# Nanobody mutants against a DNA ligase BRCT domain

This site posed a problem of mixed chemistry. Exposed phenylalanine, leucine and isoleucine side chains lay beside a helix rich in glutamate, so a binder had to cover nonpolar surface while accommodating charges that are costly to strip of water. The target was the BRCT domain of DNA ligase from Phytoplasma australiense, and the binder was a nanobody (VHH). All structures and outcomes here were computed, and none was tested by experiment.

Target sequence: KAPNFFTNKKVVLTGSLQNYTRSQIKKLLIQKGAIINDALSSQTHLLITGANPGSKLQKAKTLNIQIIEEKELEELIQEK

Starting nanobody: EVQLVESGGGLVQAGGSLRLSCVASGIDISKRAMAWYRQPPGNERDWVATIVRKNELYADSVKGRFTVSRDNAKNTLYLQMNSLEPEDTATYYCWDYRDGIWGQGTLVTVSS

This is the structural model for those sequences.
Amino acid sequence: KAPNFFTNKKVVLTGSLQNYTRSQIKKLLIQKGAIINDALSSQTHLLITGANPGSKLQKAKTLNIQIIEEKELEELIQEK
Amino acid sequence: EVQLVESGGGLVQAGGSLRLSCVASGIDISKRAMAWYRQPPGNERDWVATIVRKNELYADSVKGRFTVSRDNAKNTLYLQMNSLEPEDTATYYCWDYRDGIWGQGTLVTVSS
């Protein structure tokens, strides 16, 4: 069976998503096996940014953490 | 019908380079997220790289050495693999997130 992109990935969310509340997207990502953290660290695999992401966006760039936006997130959470 | 066909695998010495191709039919790869996975001998499939909209995402083990890209005119996904190590030996698979379709795989063997 196809592996889920999010399994065992340490994910931080920042900013406001247009199509999801923070709670909705956290629940979905946890269901897909992601580990949701509140703060960025060198161990973070992915930052998901919405509108007005604040200081976490720059910190992710400094730490070379991979960053996606809501549109990319939506393509990655689709399942067949 | 949707088909993904990988090619470009082979035997290469450590430090070498290979470019893998995945030719798609029945889908438009420019409209969806695509990925490369690999299955080392005796192991499960591991994620390697994903291309999604304007972003390229990589597993830590391949960052800086591998590049995923696509040529939309040829409906082809690529994986450029540089600075290959014996640990990169695996069958490499192309993956379509939307339809959940695998290709047949192409074997890459990296000798020391």

Residues were numbered sequentially along each chain, without an antibody numbering scheme. In the starting model, the binder's CDR2 loop lay across the target helix bearing Glu72, Glu75 and Leu76 and reached target Gln66 and Ile68. CDR1 touched the same helix, while framework and CDR3 residues covered the target's N-terminal loop around Pro3 and Phe5. Each mutant was made from the best design so far and compared with it, and its replacements were kept only where stated.

## CDR1, CDR2 and the surface around target Phe5

The V52T+Y58H mutant was predicted to bind about as well as the starting design. In CDR2, Val52 had rested against target Glu72, Glu75 and Leu76. The similarly shaped threonine gave up Glu75 but hydrogen-bonded to Glu72, possibly an even trade. His58 kept the backbone hydrogen bond that Tyr58 had made to target Gln66.

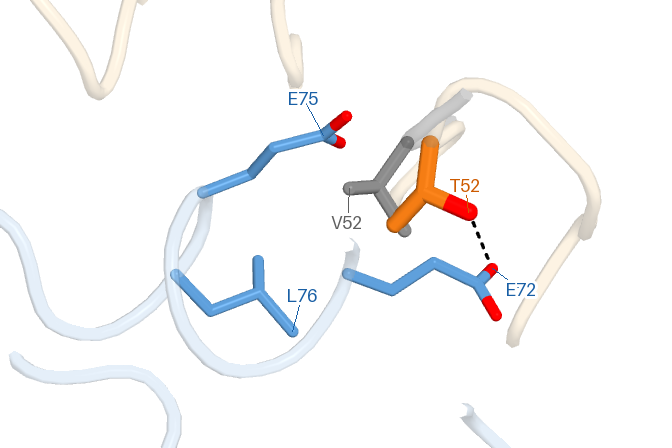
V52T beside target Glu72, Glu75 and Leu76, with the old side chain in gray, the new one in orange and target residues in blue. Dashes in these pictures mark polar contacts in a single prediction; the text counts only contacts that most of the models share.

With R32H+A33K, both in CDR1, predicted binding was far weaker, and the binder could not be placed reliably. Arg32 had only grazed target Glu75, whereas Ala33 had hydrogen-bonded to it through the backbone. A long lysine may not have fitted so close to the helix, although the histidine could also have contributed.

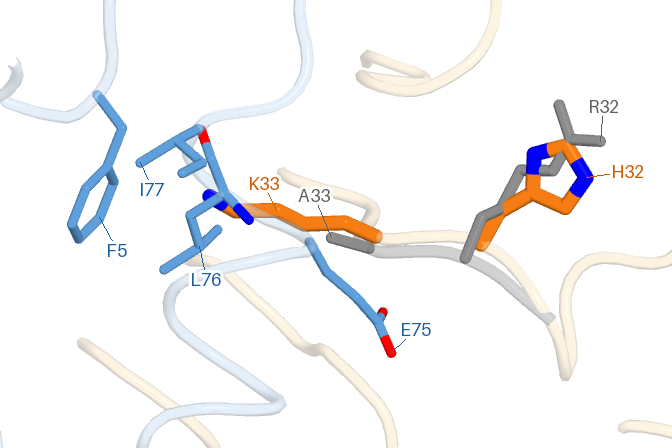
R32H+A33K laid onto the earlier pose, near target Phe5, Glu75 and Leu76.

There was reason to expect that L57P+D99E weakened binding. Leu57 in CDR2 had covered target Phe5, Gln66 and Ile68. Proline lost Ile68, and the neighboring backbone bond from binder Tyr58 to Gln66 disappeared, perhaps because the ring constrained the chain. CDR3 position 99 only brushed target Lys80 with either acid.

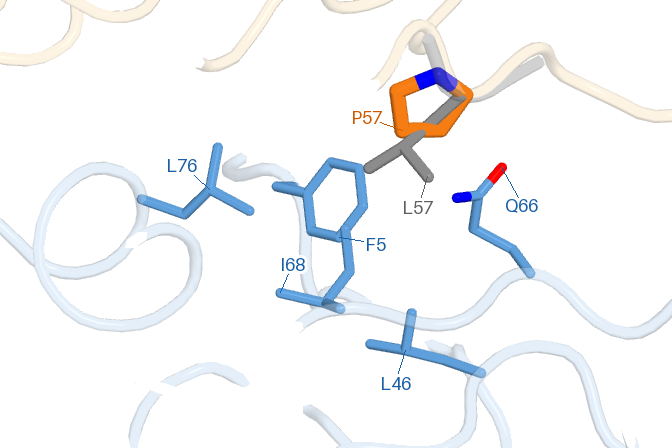
L57P with target Phe5, Gln66 and Ile68.

The Y58L mutant showed essentially unchanged binding in the prediction. Leucine made the same backbone hydrogen bond to target Gln66 as tyrosine, which suggested that the main chain did the work at this position.

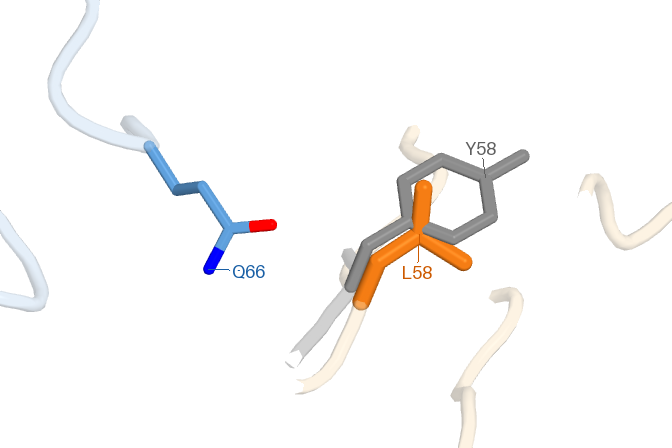
Y58L next to target Gln66.

L57F+Y97H tended to worsen modelled binding. Phe57 reached the same target residues as leucine, but the backbone bond to target Gln66 passed from binder Tyr58 to Glu56, hinting that the strand had moved to fit the ring. In CDR3, Tyr97 had touched target Phe5 and Leu76, and the smaller histidine reached only Leu76. Either replacement could have been responsible.

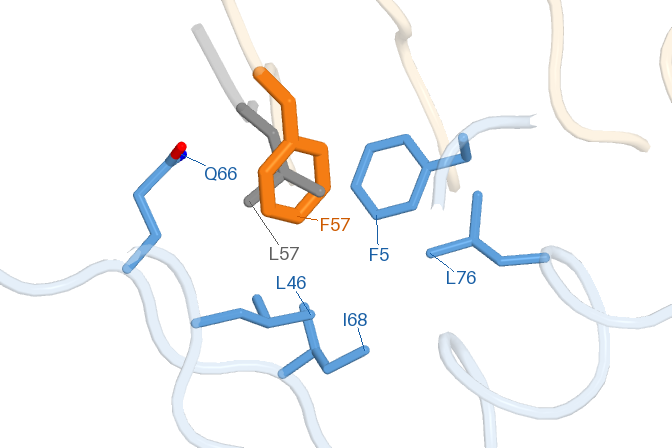
L57F among target Phe5, Leu46, Gln66 and Ile68.

## CDR2 and its neighbors along the acidic helix

Given N55H, the model expected binding to be roughly unaltered. Asn55 in CDR2 had hydrogen-bonded to target Glu72. Histidine kept that bond, added one to target Gln66 and leaned on Ile68. The binder shifted, however, losing hydrogen bonds from its Ala33 and Tyr37, which may have cancelled the gain.

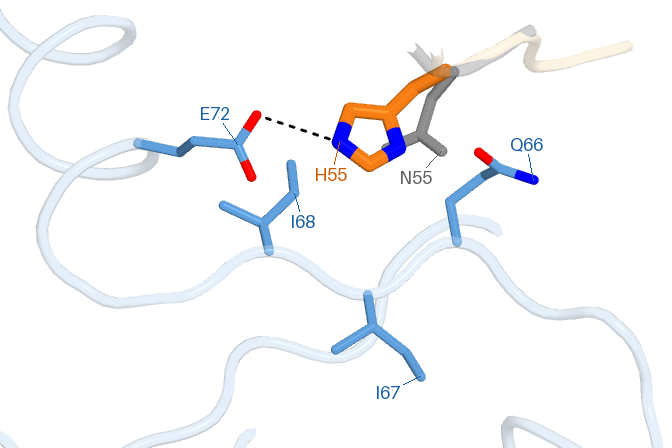
N55H with target Gln66, Ile68 and Glu72, the old binder laid onto the new pose.

The V52D+R53Y mutant was expected to bind far less avidly than the best design so far, and it yielded no trustworthy complex. Arg53 in CDR2 had lain along target Lys71, Glu72 and Glu75, forming a salt bridge with Glu75. The pair removed that positive charge and put an acid where Val52 had faced glutamates, so repulsion was a plausible cause.

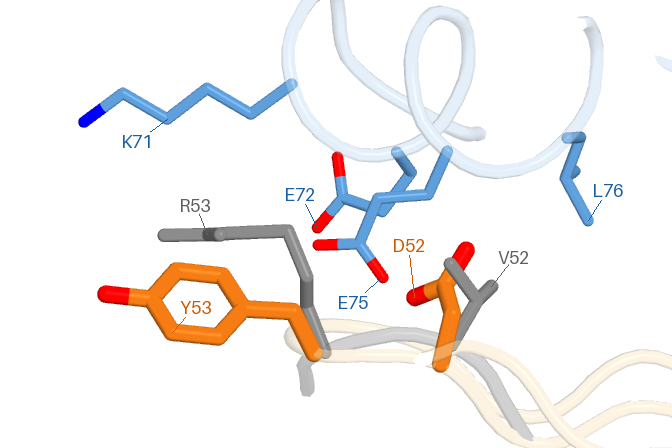
V52D+R53Y laid onto the earlier pose, by target Lys71, Glu72, Glu75 and Leu76.

With A33K+R53H, the binder was computed to bind much less tightly, again without a dependable pose. Both original residues had engaged target Glu75. Lys33 had now accompanied a large drop with different partners, which cast suspicion on its size, though it was never tried alone.

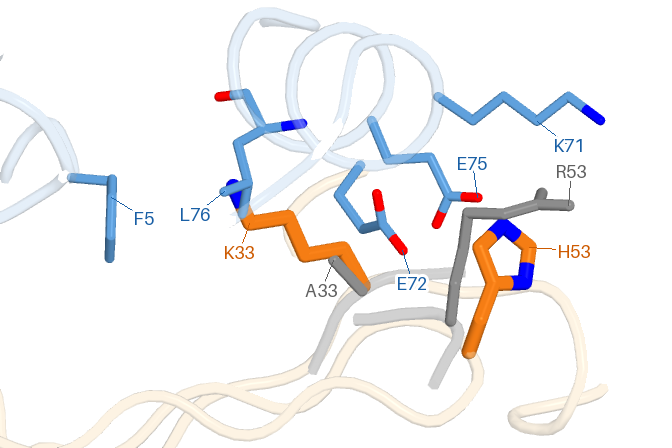
A33K+R53H laid onto the earlier pose, near target Glu72, Glu75 and Leu76.

There was reason to expect that N55R strengthened binding, and this mutant became the best design so far. In place of asparagine's hydrogen bond to target Glu72, arginine lay against target Ile67, Ile68 and Glu72, hydrogen-bonded to the Ile67 backbone and formed a salt bridge with Glu69. Its length and positive tip apparently suited this acidic edge.

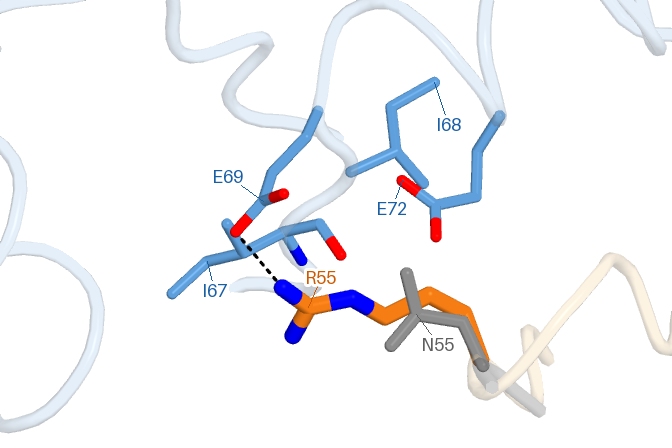
N55R with target Ile67, Ile68, Glu69 and Glu72.

## The loops on either side of target Leu76

The Y97D mutant showed greatly reduced binding in the prediction. Tyrosine had covered target Phe5 and Leu76, while aspartate left both and sat against target Glu79. Losing nonpolar cover and bringing like charges together probably both counted against it in this setting.

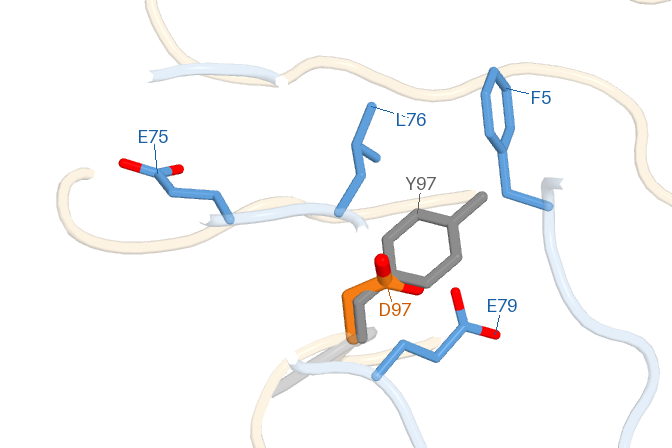
Y97D with target Phe5, Leu76 and Glu79.

A33P+Y58L tended to improve modelled binding, and both replacements were carried forward alongside Arg55. Proline, which has no backbone NH, exchanged alanine's hydrogen bond for packing against target Glu75 and Leu76. Leu58 kept the backbone bond to target Gln66. Since Y58L alone had been neutral, the compact proline ring was the likelier source of the gain. Binder Tyr97 also lost touch with Leu76.

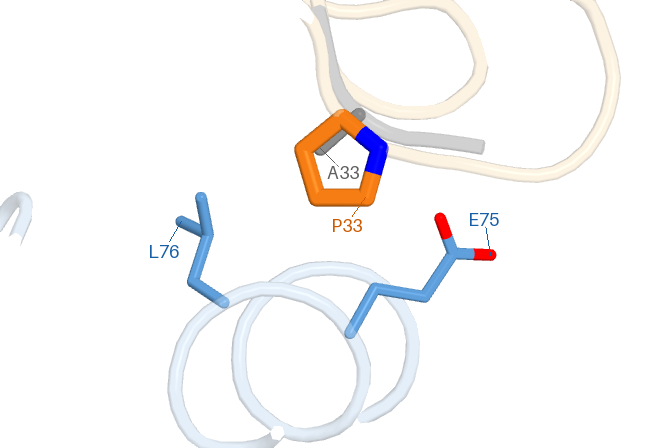
A33P against target Glu75 and Leu76.

Given E56K, the model expected much the same binding. This CDR2 position barely reached target Gln66 with either side chain, and was presumably too peripheral for a charge reversal to matter.

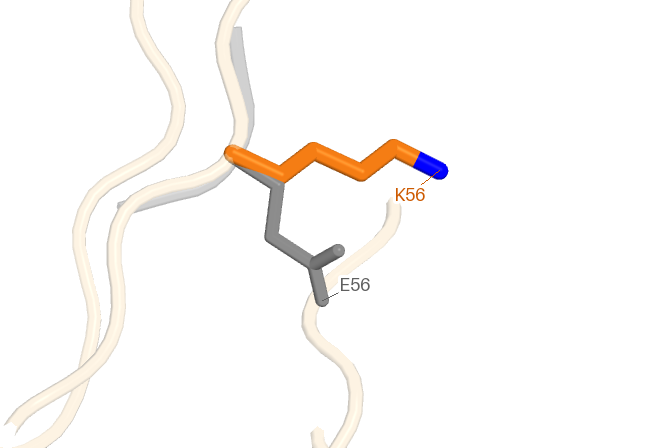
E56K, with no target residue close enough to be drawn.

The R55K+Y97D mutant was predicted to bind more avidly than the best design so far, and it took over that role. Lys55 kept the hydrogen bond to the target Ile67 backbone and the contact with Glu72, but lost the Glu69 salt bridge. Tyr97, which by then lay on target Asn4 and Phe5, gave way to an aspartate that only skimmed Leu76 and Lys80. This time the acid was not pressed against target Glu79, which may explain why it was tolerated. The contacts did not account for the improvement, and neither replacement could be credited alone.

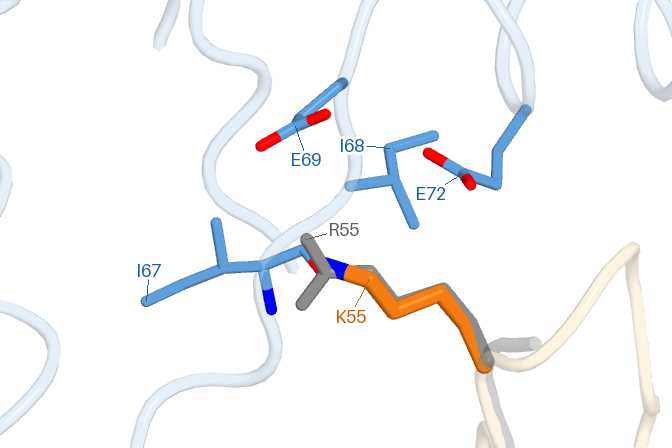
R55K with target Ile67, Ile68, Glu69 and Glu72.

## The helix face and the CDR3 rim

With V52L+E56L, the binder was predicted to bind less tightly. Leu52 touched target Glu72, Glu75 and Leu76 as valine had, and Leu56 stayed peripheral. Binder Arg53, however, lost its contact with target Lys71 and a salt bridge it had by then formed with Glu72. The larger Leu52 may have nudged its neighbor aside.

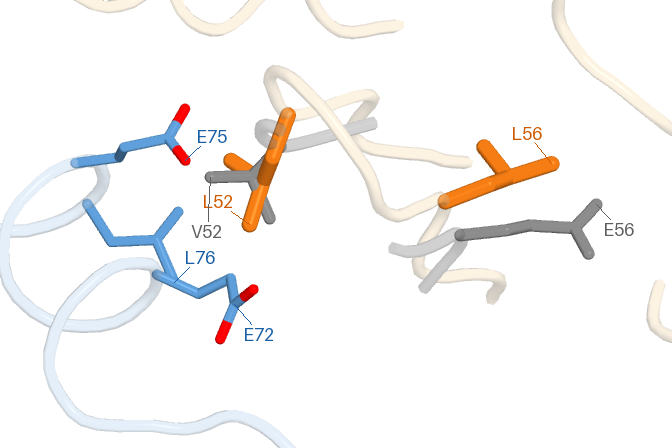
V52L+E56L with target Glu72, Glu75 and Leu76.

There was reason to expect that R53Y+W95Q made binding weaker. Tyr53 still lay along the helix but offered a hydrogen bond to target Glu75 in place of salt bridges, while binder Arg98 paired with that glutamate. In CDR3, Trp95 had covered target Ala2 and Pro3, and glutamine scarcely reached Pro3. Lost charge pairing and lost aromatic cover could not be separated.

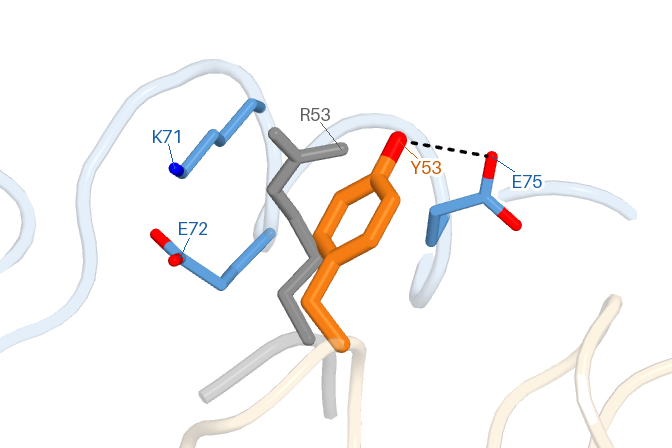
R53Y along target Lys71, Glu72 and Glu75.

The P33S mutant showed sharply reduced binding in the prediction, with no convincing placement on the target. Proline had nestled against target Glu75 and Leu76. Serine is small, polar and more flexible, so its failure suggested that nonpolar contact or loop stiffness mattered here as well as size.

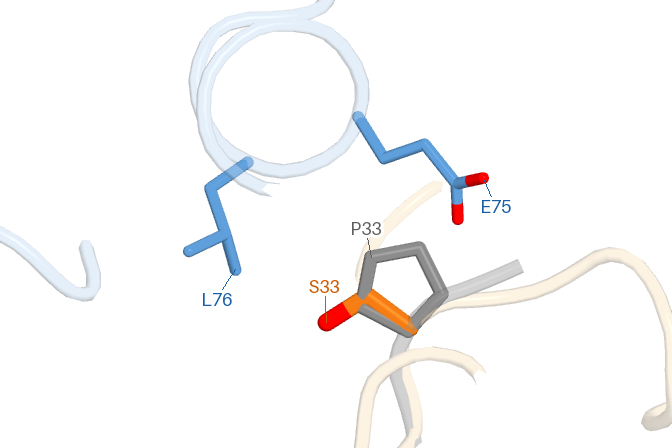
P33S laid onto the earlier pose, beside target Glu75 and Leu76.

R53G+D97W tended to worsen modelled binding greatly. Trp97 reached much further than aspartate, touching target Phe5, Leu76 and Glu79 and hydrogen-bonding to the Leu76 backbone. Gly53, though, lost all of arginine's steady contact with the helix. Baring that surface or loosening CDR2 may have outweighed the new contacts, but the tryptophan could itself have been disruptive.

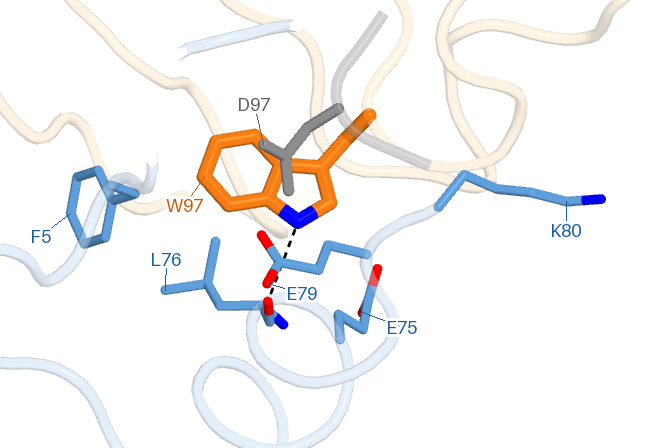
D97W with target Phe5, Leu76 and Glu79.

Given R53L+G100I, the model expected about the same binding. Leu53 preserved the packing on target Lys71, Glu72 and Glu75 without salt bridges. In CDR3, Ile100 reached target Ala2 where glycine had made no lasting contact, and Arg98 formed a salt bridge with Glu75 and a hydrogen bond to target Gln78. These gains may have offset the missing charge at position 53.

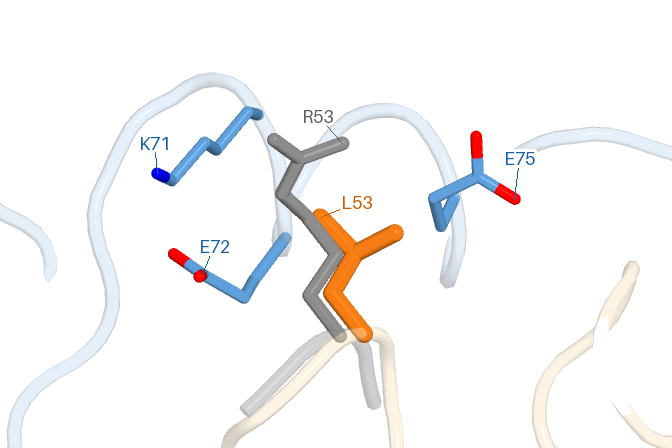
R53L along target Lys71, Glu72 and Glu75.

The G100S mutant was expected to bind less avidly than the best design so far. Serine added a hydrogen bond to target Lys80, and binder Arg98 gained one to Gln78, so the contacts did not explain the decline. Exposed hydrogen bonds often add little because water competes for them.

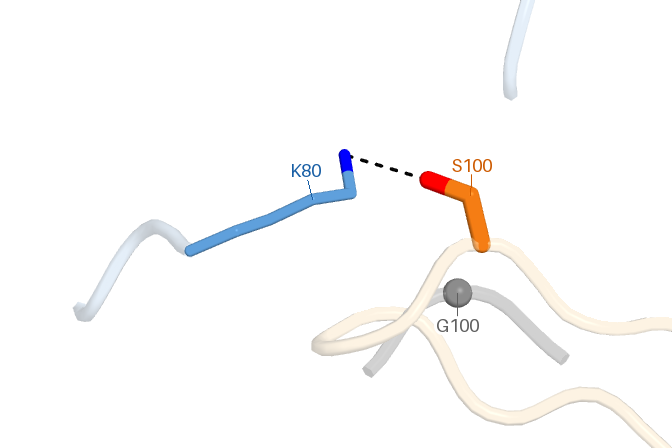
G100S next to target Lys80.

## The interface as a whole

The best design overall carried A33P+N55K+Y58L+Y97D relative to the start. It was predicted to bind far better than the starting nanobody, with a confidently modelled interface.

Final nanobody: EVQLVESGGGLVQAGGSLRLSCVASGIDISKRPMAWYRQPPGNERDWVATIVRKKELLADSVKGRFTVSRDNAKNTLYLQMNSLEPEDTATYYCWDDRDGIWGQGTLVTVSS

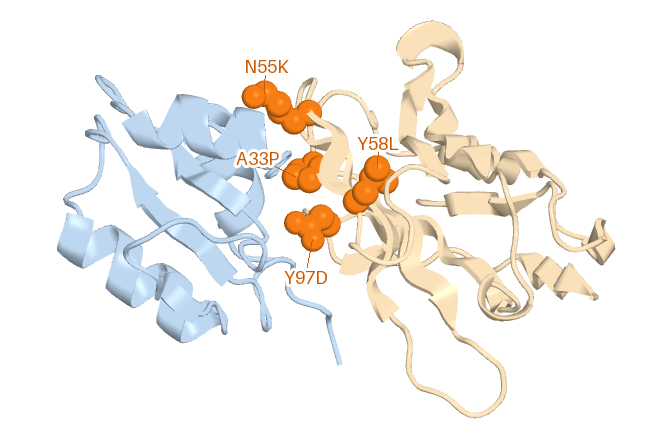
The final complex, with the target in pale blue, the binder in pale orange and side chains that differ from the start as orange spheres.

Against the target helix, the predictions favored proline at binder position 33, a compact side chain such as valine at 52, and enough length at 53 to cover Lys71, Glu72 and Glu75. Arginine there also supplied salt bridges, though leucine was tolerated together with Ile100. Position 55 was best served by a long, basic residue that reached the target Ile67 backbone.

Over the nonpolar surface, the favored design kept Leu57, Thr50 and Trp47 on target Phe5, and the aromatic Tyr37, Trp95 and Trp102 around target Pro3. Of these, only positions 57 and 95 were varied, always with a second replacement. Position 58 contributed through its backbone and accepted different side chains, and position 56 tolerated a charge reversal.

The predictions argued against serine at 33 or 100 and against an acid at 97 when it sat beside target Glu79. Less certainly, because they came only in pairs, they disfavored lysine at 33, aspartate or leucine at 52, glycine, histidine or tyrosine at 53, proline or phenylalanine at 57, and glutamine at 95.